# Designing a nanobody against a bacterial tRNA-binding domain

The target was a bacterial tRNA-binding domain-containing protein, and the sequence used may be one domain of it. The binder was a nanobody (VHH) of 112 residues.

Target sequence: MTTITYEEFERVNLRSGTIVKVEEFPRAKKPAFKVWADFGPEIGVLQTSAQVTVHYTPQFLIGRQIVGCVNLGEKNIAGFTSQFLLVGFADESGAICLITVDPKVPNGQKMH

Starting nanobody: EVQLVESGGGLVQAGGSLRLSCVASGIITDSQFMAWYRQPPGNERDWVATIYNGRTYYADSVKGRFTVSRDNAKNTLYLQMNSLEPEDTATYYCWDNERDIWGQGTLVTVSS

The predicted pose of the binder on its target:
Amino acid sequence: MTTITYEEFERVNLRSGTIVKVEEFPRAKKPAFKVWADFGPEIGVLQTSAQVTVHYTPQFLIGRQIVGCVNLGEKNIAGFTSQFLLVGFADESGAICLITVDPKVPNGQKMH
Amino acid sequence: EVQLVESGGGLVQAGGSLRLSCVASGIITDSQFMAWYRQPPGNERDWVATIYNGRTYYADSVKGRFTVSRDNAKNTLYLQMNSLEPEDTATYYCWDNERDIWGQGTLVTVSS
């Protein structure tokens, strides 16, 4: 297992955010949603595509607090620009389970 | 215990306008995540609009036609619906994310 420094860990900019908008993404090659999340006043609202259609519906996602990596740069997925990585874990079937914060925190808090 | 009560629904001709109100029995603030949902007859509840931290977000199907707003002095959330179409026929629900409470709904019927 490769070790990293604490400084290397801190360079991964993981932030708390709240999902404010979700759309279907029919142009995506794999089932996905378009997701917008508010990462607080300094970062603002960012958009991404996420393969989170197995366990979640748009109505379940709206208002959910999540964790996003905001410093990977932009990536174009099927004509849609992704600005953050919505992080989670794969379950036994490979479906993504999202991370949330309990109790809730302000948006834009950096993970330590 | 806070309750939400929607009103302003009714029968309207296509192209018409309605304004829905959602009165909270407790204090609401700009930082609260509140939303409108709608449930068309025989269908699941769909997200319509969100108001959160001074910003508004809309489903593509209503963008440009619907406006969500909030009057914190009156503890009231509004949905202004213009250029109504028969597809907008639904029971409209107000939702408070932090308290996880829903109103009982107000029916909007748009005739052709």

The site on the target comprised strand residues Thr18 to Glu23, Asp38, Val45 and Gly63, helical residues Pro58 and Gln59, and loop residues Ile62, Lys104 and Asn107. It offered nonpolar side chains and accessible backbone among several charged groups. Numbering is sequential along each chain and follows no antibody scheme.

All structures and outcomes here were computed, with a score of the predicted interface judging each design in place of an experiment. Each round made one swap in the baseline, the best design up to that point.

## 1. N97S

Asn97, in the binder's CDR3, packed against the target's Gly63 and hydrogen-bonded to its backbone. With serine there, predicted affinity decreased sharply, and the baseline was kept.

The variant could not be placed confidently on the target. Serine is also polar, but its shorter side chain may not have reached the backbone that the asparagine amide engaged.

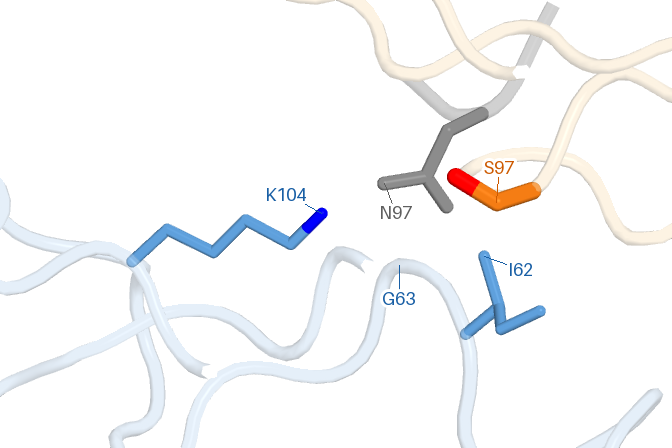
The N97S swap near Ile62, Gly63 and Lys104, with the old side chain gray, the new one orange and target residues blue. Only one of the repeated predictions is pictured each time, with dashes for its possible hydrogen bonds; only those that persist from model to model count as bonds in the text.

## 2. Y57R

Arginine replaced Tyr57, a CDR2 residue that lay against the target's Val20 and Val45. The variant was far inferior by the score and was set aside.

No reliable binding arrangement emerged. A broad ring can cover two valines, whereas a flexible chain ending in a positive charge probably suited that nonpolar patch poorly.

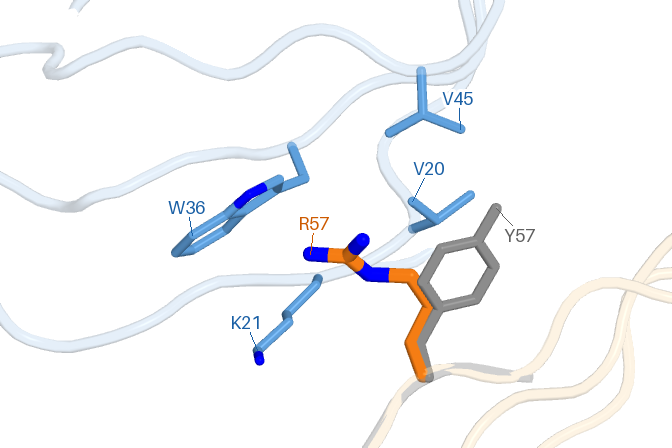
Y57R laid onto the earlier design's pose, with target residues Val20, Lys21, Trp36 and Val45.

## 3. Y52F

Tyr52, also in CDR2, packed on the target's Thr18 and Val20 and formed a hydrogen bond with its Asn107. Phenylalanine kept the ring without the hydroxyl. The modelled interface deteriorated greatly, so tyrosine stayed.

The variant's position on the target was uncertain. Since only the hydroxyl had been removed, its bond to Asn107 was probably an important anchor.

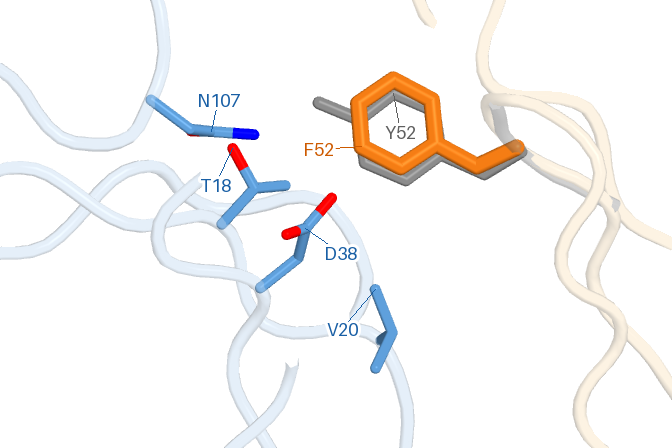
Y52F superimposed on the earlier design's pose, beside target residues Thr18, Val20, Asp38 and Asn107.

## 4. F33G

In CDR1, Phe33 touched four target residues: Thr18, Val20, Ile62 and Gly63. Swapping it for glycine brought a large decrease in predicted affinity, and the swap was dropped.

The prediction gave no dependable complex. Removing the whole side chain probably left a gap in the interface and may also have loosened the binder's backbone.

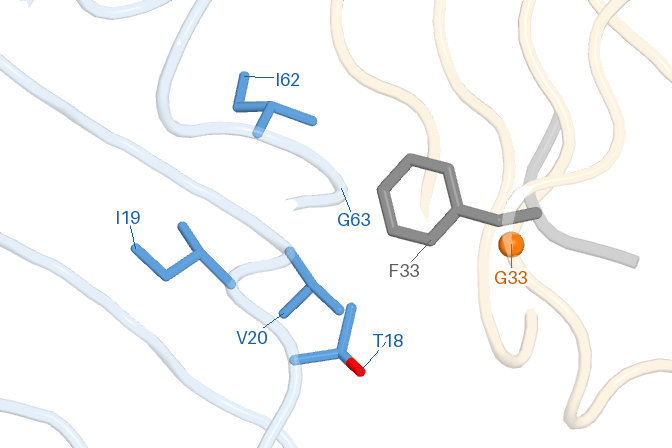
F33G with the target's Thr18, Ile19, Val20, Ile62 and Gly63.

## 5. Y57H

Histidine took the place of the binder's Tyr57 over the target's Val20 and Val45. By the score, this design was much inferior to the baseline, which stood.

Its placement was unreliable. Histidine is aromatic, but its smaller, more polar ring probably covered the valines less well.

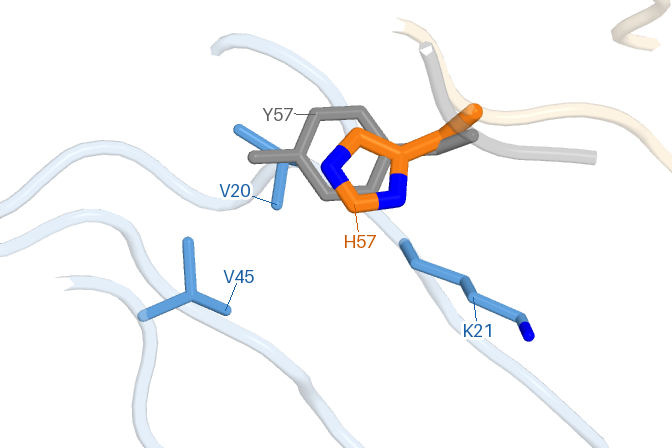
Y57H near Val20, Lys21 and Val45 of the target.

## 6. Y57P

The same tyrosine, with its contacts to the target's two valines, was next changed to proline. Predicted affinity decreased steeply, and proline was discarded.

No convincing pose was found. Although nonpolar, proline has little reach, and it restricts the backbone and removes an amide hydrogen. Lost packing and a distorted CDR2 were both plausible causes.

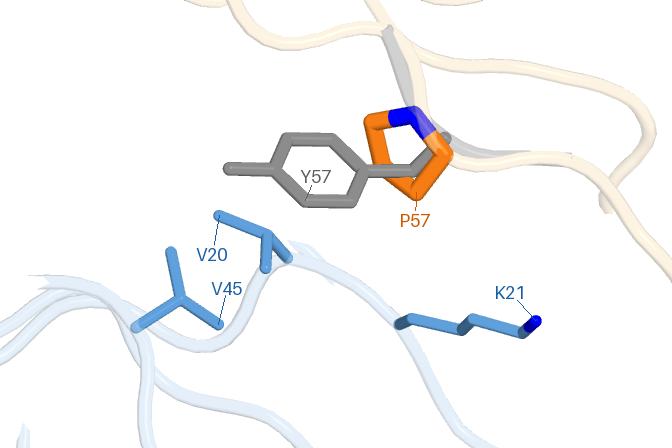
Y57P overlaid on the earlier design's pose, with target residues Val20, Lys21 and Val45.

## 7. Y57D

This round put aspartate where the binder's Tyr57 met the target's Val20 and Val45. A large deterioration of the modelled interface followed, leaving the baseline unchanged.

Again the complex was poorly defined. A short carboxylate is costly to strip of water and offers valines little in return. Together, the swaps at this position suggested a need for a large, mostly nonpolar face.

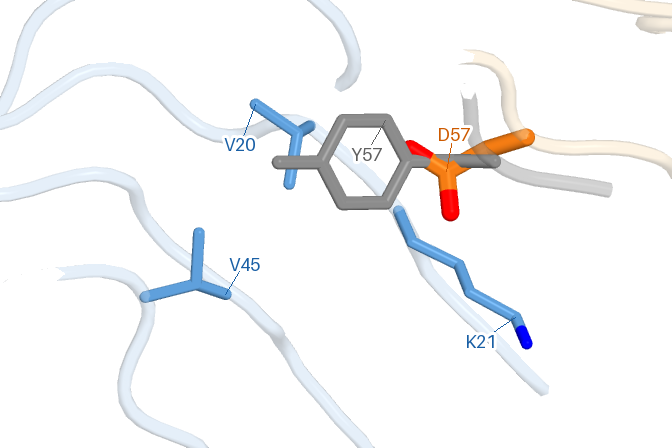
Y57D alongside the target's Val20, Lys21 and Val45.

## 8. R55G

Arg55, in the binder's CDR2, only grazed the target's Val45. Replacing it with glycine increased predicted affinity greatly, and this variant became the baseline.

Gly55 made no consistent contact with the target, but the binder's Asp60 now packed against the target's Glu23. These contacts hardly explained so large a gain. Glycine may have eased a turn in CDR2, or shedding a long, charged side chain may have let the loop settle.

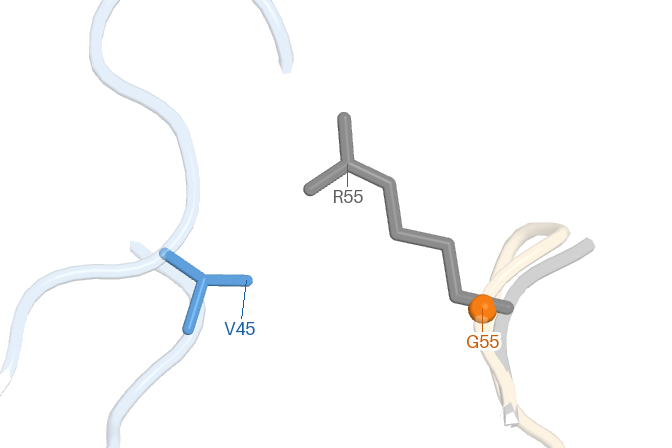
R55G next to the target's Val45.

## 9. N53K

Asn53 of CDR2 made only slight contact with the target's Asp38 and Asn107. The lysine variant proved far inferior by the score and was not kept.

It had no trustworthy pose, even though lysine might in principle have paired with Asp38. The asparagine's faint contacts did not account for the loss, so its role may have been to shape the loop.

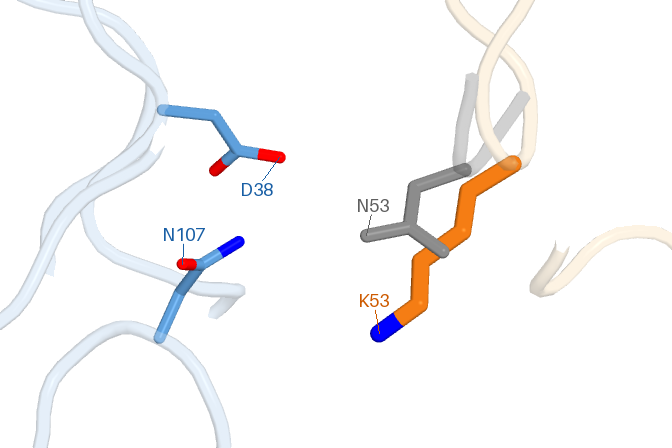
N53K laid onto the earlier design's pose, near target residues Asp38 and Asn107.

## 10. F33L

Leucine was substituted for the binder's Phe33, whose ring had rested on the target's Thr18, Val20, Ile62 and Gly63. The modelled interface improved, and the swap joined R55G in the baseline.

Of those residues, Leu33 packed only on Gly63. Elsewhere, however, the binder's Thr50 gained a hydrogen bond to the backbone of the target's Val20, and the binder's Trp102 came to pack on the target's Gln59. A smaller nonpolar side chain probably allowed the surrounding surfaces to fit together better.

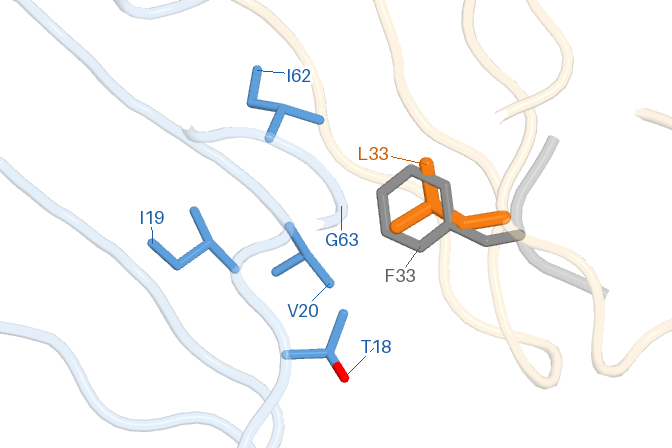
F33L among target residues Thr18, Ile19, Val20, Ile62 and Gly63.

## 11. L33I

The binder's Leu33, packed on the target's Gly63, was exchanged for its isomer isoleucine. Predicted affinity decreased by a wide margin, so leucine remained.

The variant could not be positioned with confidence. Isoleucine branches at the beta carbon, nearer the backbone than leucine or phenylalanine does. Shape therefore seemed to matter here as well as size and hydrophobicity.

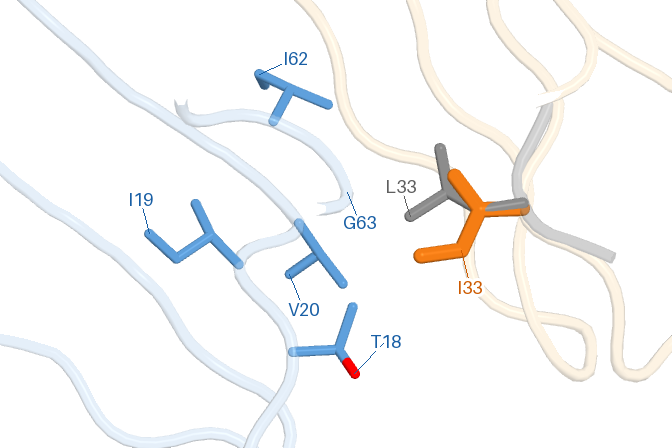
L33I with Thr18, Ile19, Val20, Ile62 and Gly63 of the target.

## 12. Y58H

Tyr58, in the binder's CDR2, hydrogen-bonded to the target's Lys21 through its own backbone. The design with histidine there was superior by the score and became the baseline, retaining R55G and F33L.

His58 kept the same bond, as might be expected of a contact that needs no particular side chain. The contacts did not explain the gain, which may have arisen within the nanobody.

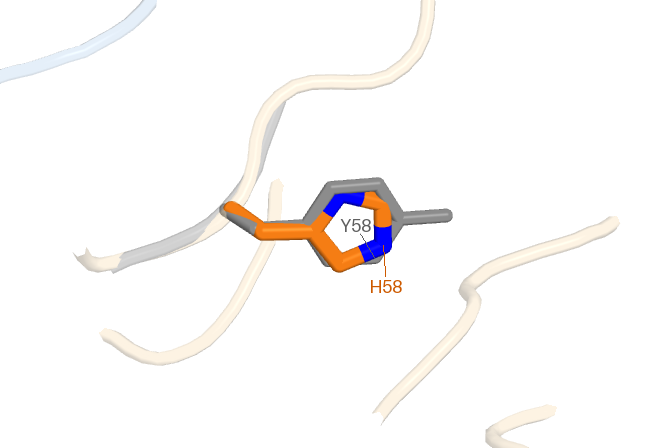
The Y58H swap, with no target residue close enough to be drawn.

## 13. L33Y

Tyrosine replaced the binder's Leu33 at its contact with the target's Gly63. The modelled interface deteriorated severely, and the swap went no further.

No well-defined complex was predicted. Because phenylalanine had been tolerated in earlier designs, a ring alone was an unlikely cause. The added hydroxyl may have crowded the site or been buried without a partner.

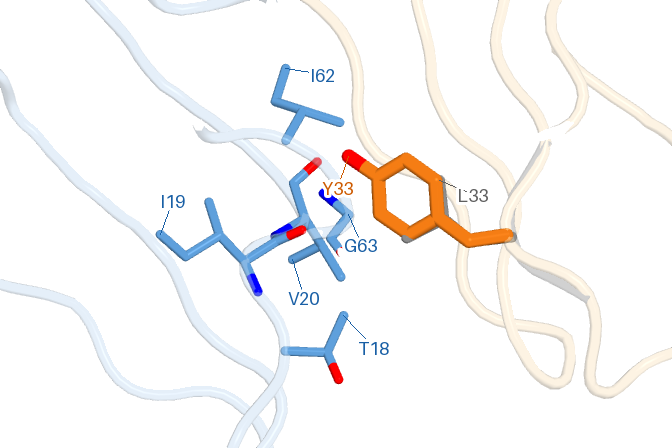
L33Y superimposed on the earlier design's pose, with target residues Thr18, Ile19, Val20, Ile62 and Gly63.

## 14. N53I

The binder's Asn53, still just brushing the target's Asp38 and Asn107, was swapped for isoleucine. This decreased predicted affinity substantially, and the baseline held.

Ile53 had no persistent target contact. The binder's Asn97 gained a hydrogen bond to the target's Lys104, but its Thr50 and Tyr52 lost their packing on the target's Val20 and Thr18, respectively. As both lysine and isoleucine had fared badly, asparagine probably helped hold CDR2 in a shape that presented these neighbors to the target.

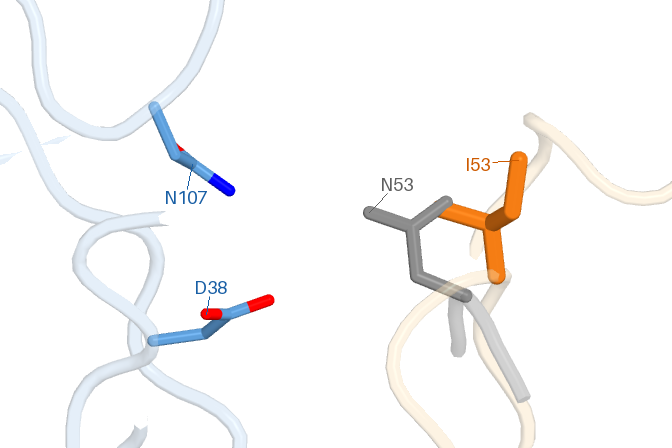
N53I beside the target's Asp38 and Asn107.

## 15. N97T

Threonine was tried in place of the binder's Asn97, which packed on the target's Gly63 and bonded to its backbone. The score placed this design far below the baseline, and asparagine was retained.

Thr97 lost both interactions and only skimmed the target's Ile62. New packing of the binder's Trp95 on the target's Gln59 evidently did not compensate. As with serine, a hydroxyl on a short side chain seemed unable to stand in for the amide.

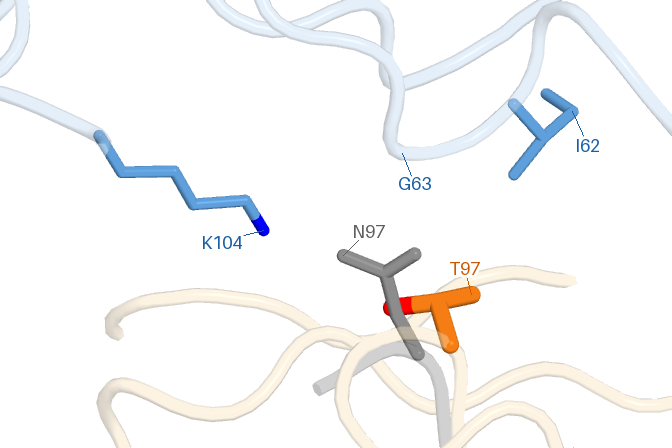
N97T near target residues Ile62, Gly63 and Lys104.

## 16. Y52R

The binder's Tyr52 by now packed on the target's Asp38 as well as Thr18 and Val20, and still hydrogen-bonded to Asn107. With arginine in its place, the modelled interface deteriorated markedly, and the baseline was unchanged.

The variant's pose was uncertain. Arginine can donate hydrogen bonds and phenylalanine can pack, but this position appeared to need both a ring and a well-placed hydroxyl.

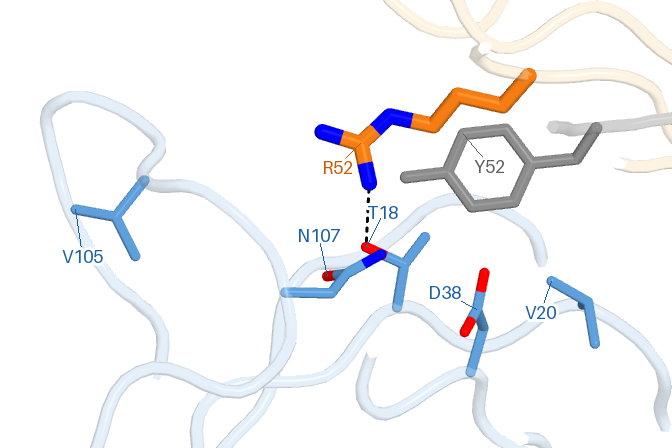
Y52R overlaid on the earlier design's pose, with target residues Thr18, Val20, Asp38, Val105 and Asn107.

## The best design and what the target favored

The best design was that of round 12, carrying F33L, R55G and Y58H. It was far superior to the start by the score, and its interface was predicted with confidence.

Final nanobody: EVQLVESGGGLVQAGGSLRLSCVASGIITDSQLMAWYRQPPGNERDWVATIYNGGTYHADSVKGRFTVSRDNAKNTLYLQMNSLEPEDTATYYCWDNERDIWGQGTLVTVSS

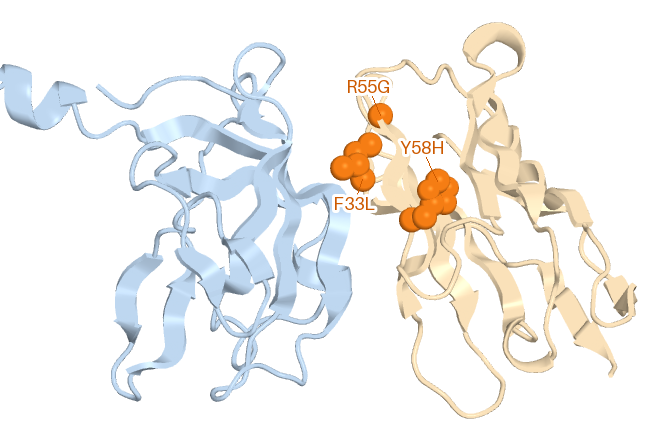
The final complex, with the target pale blue, the binder pale orange and the side chains that differ from the start as orange spheres.

The predictions favored a binder that covered the target's Val20 with two CDR2 tyrosines. Tyr57 supplied a broad face that extended to Val45, and Tyr52 combined packing with a hydrogen bond to Asn107. At the target's Gly63, they favored the amide of Asn97 for the backbone bond and a medium-sized nonpolar residue at binder position 33, with leucine ahead of phenylalanine. Within CDR2, they also preferred asparagine at 53, glycine over arginine at 55 and histidine over tyrosine at 58, probably for indirect reasons.

Other contacts supported the final model but were never tested by a swap. The binder's Thr50 bonded to the backbone of the target's Val20, and its Asp60 formed a salt bridge with Lys21 despite lying near the like-charged Glu23. The binder's Trp47 and Trp95 packed on the target's Ile62, and its Tyr37 and Trp102 on Gln59.

The predictions argued against charged, smaller or backbone-restricting residues at binder position 57, phenylalanine or arginine at 52, and short hydroxyl side chains at 97. They likewise disfavored glycine, isoleucine or tyrosine at 33, and lysine or isoleucine at 53, where even a residue with little target contact proved hard to replace.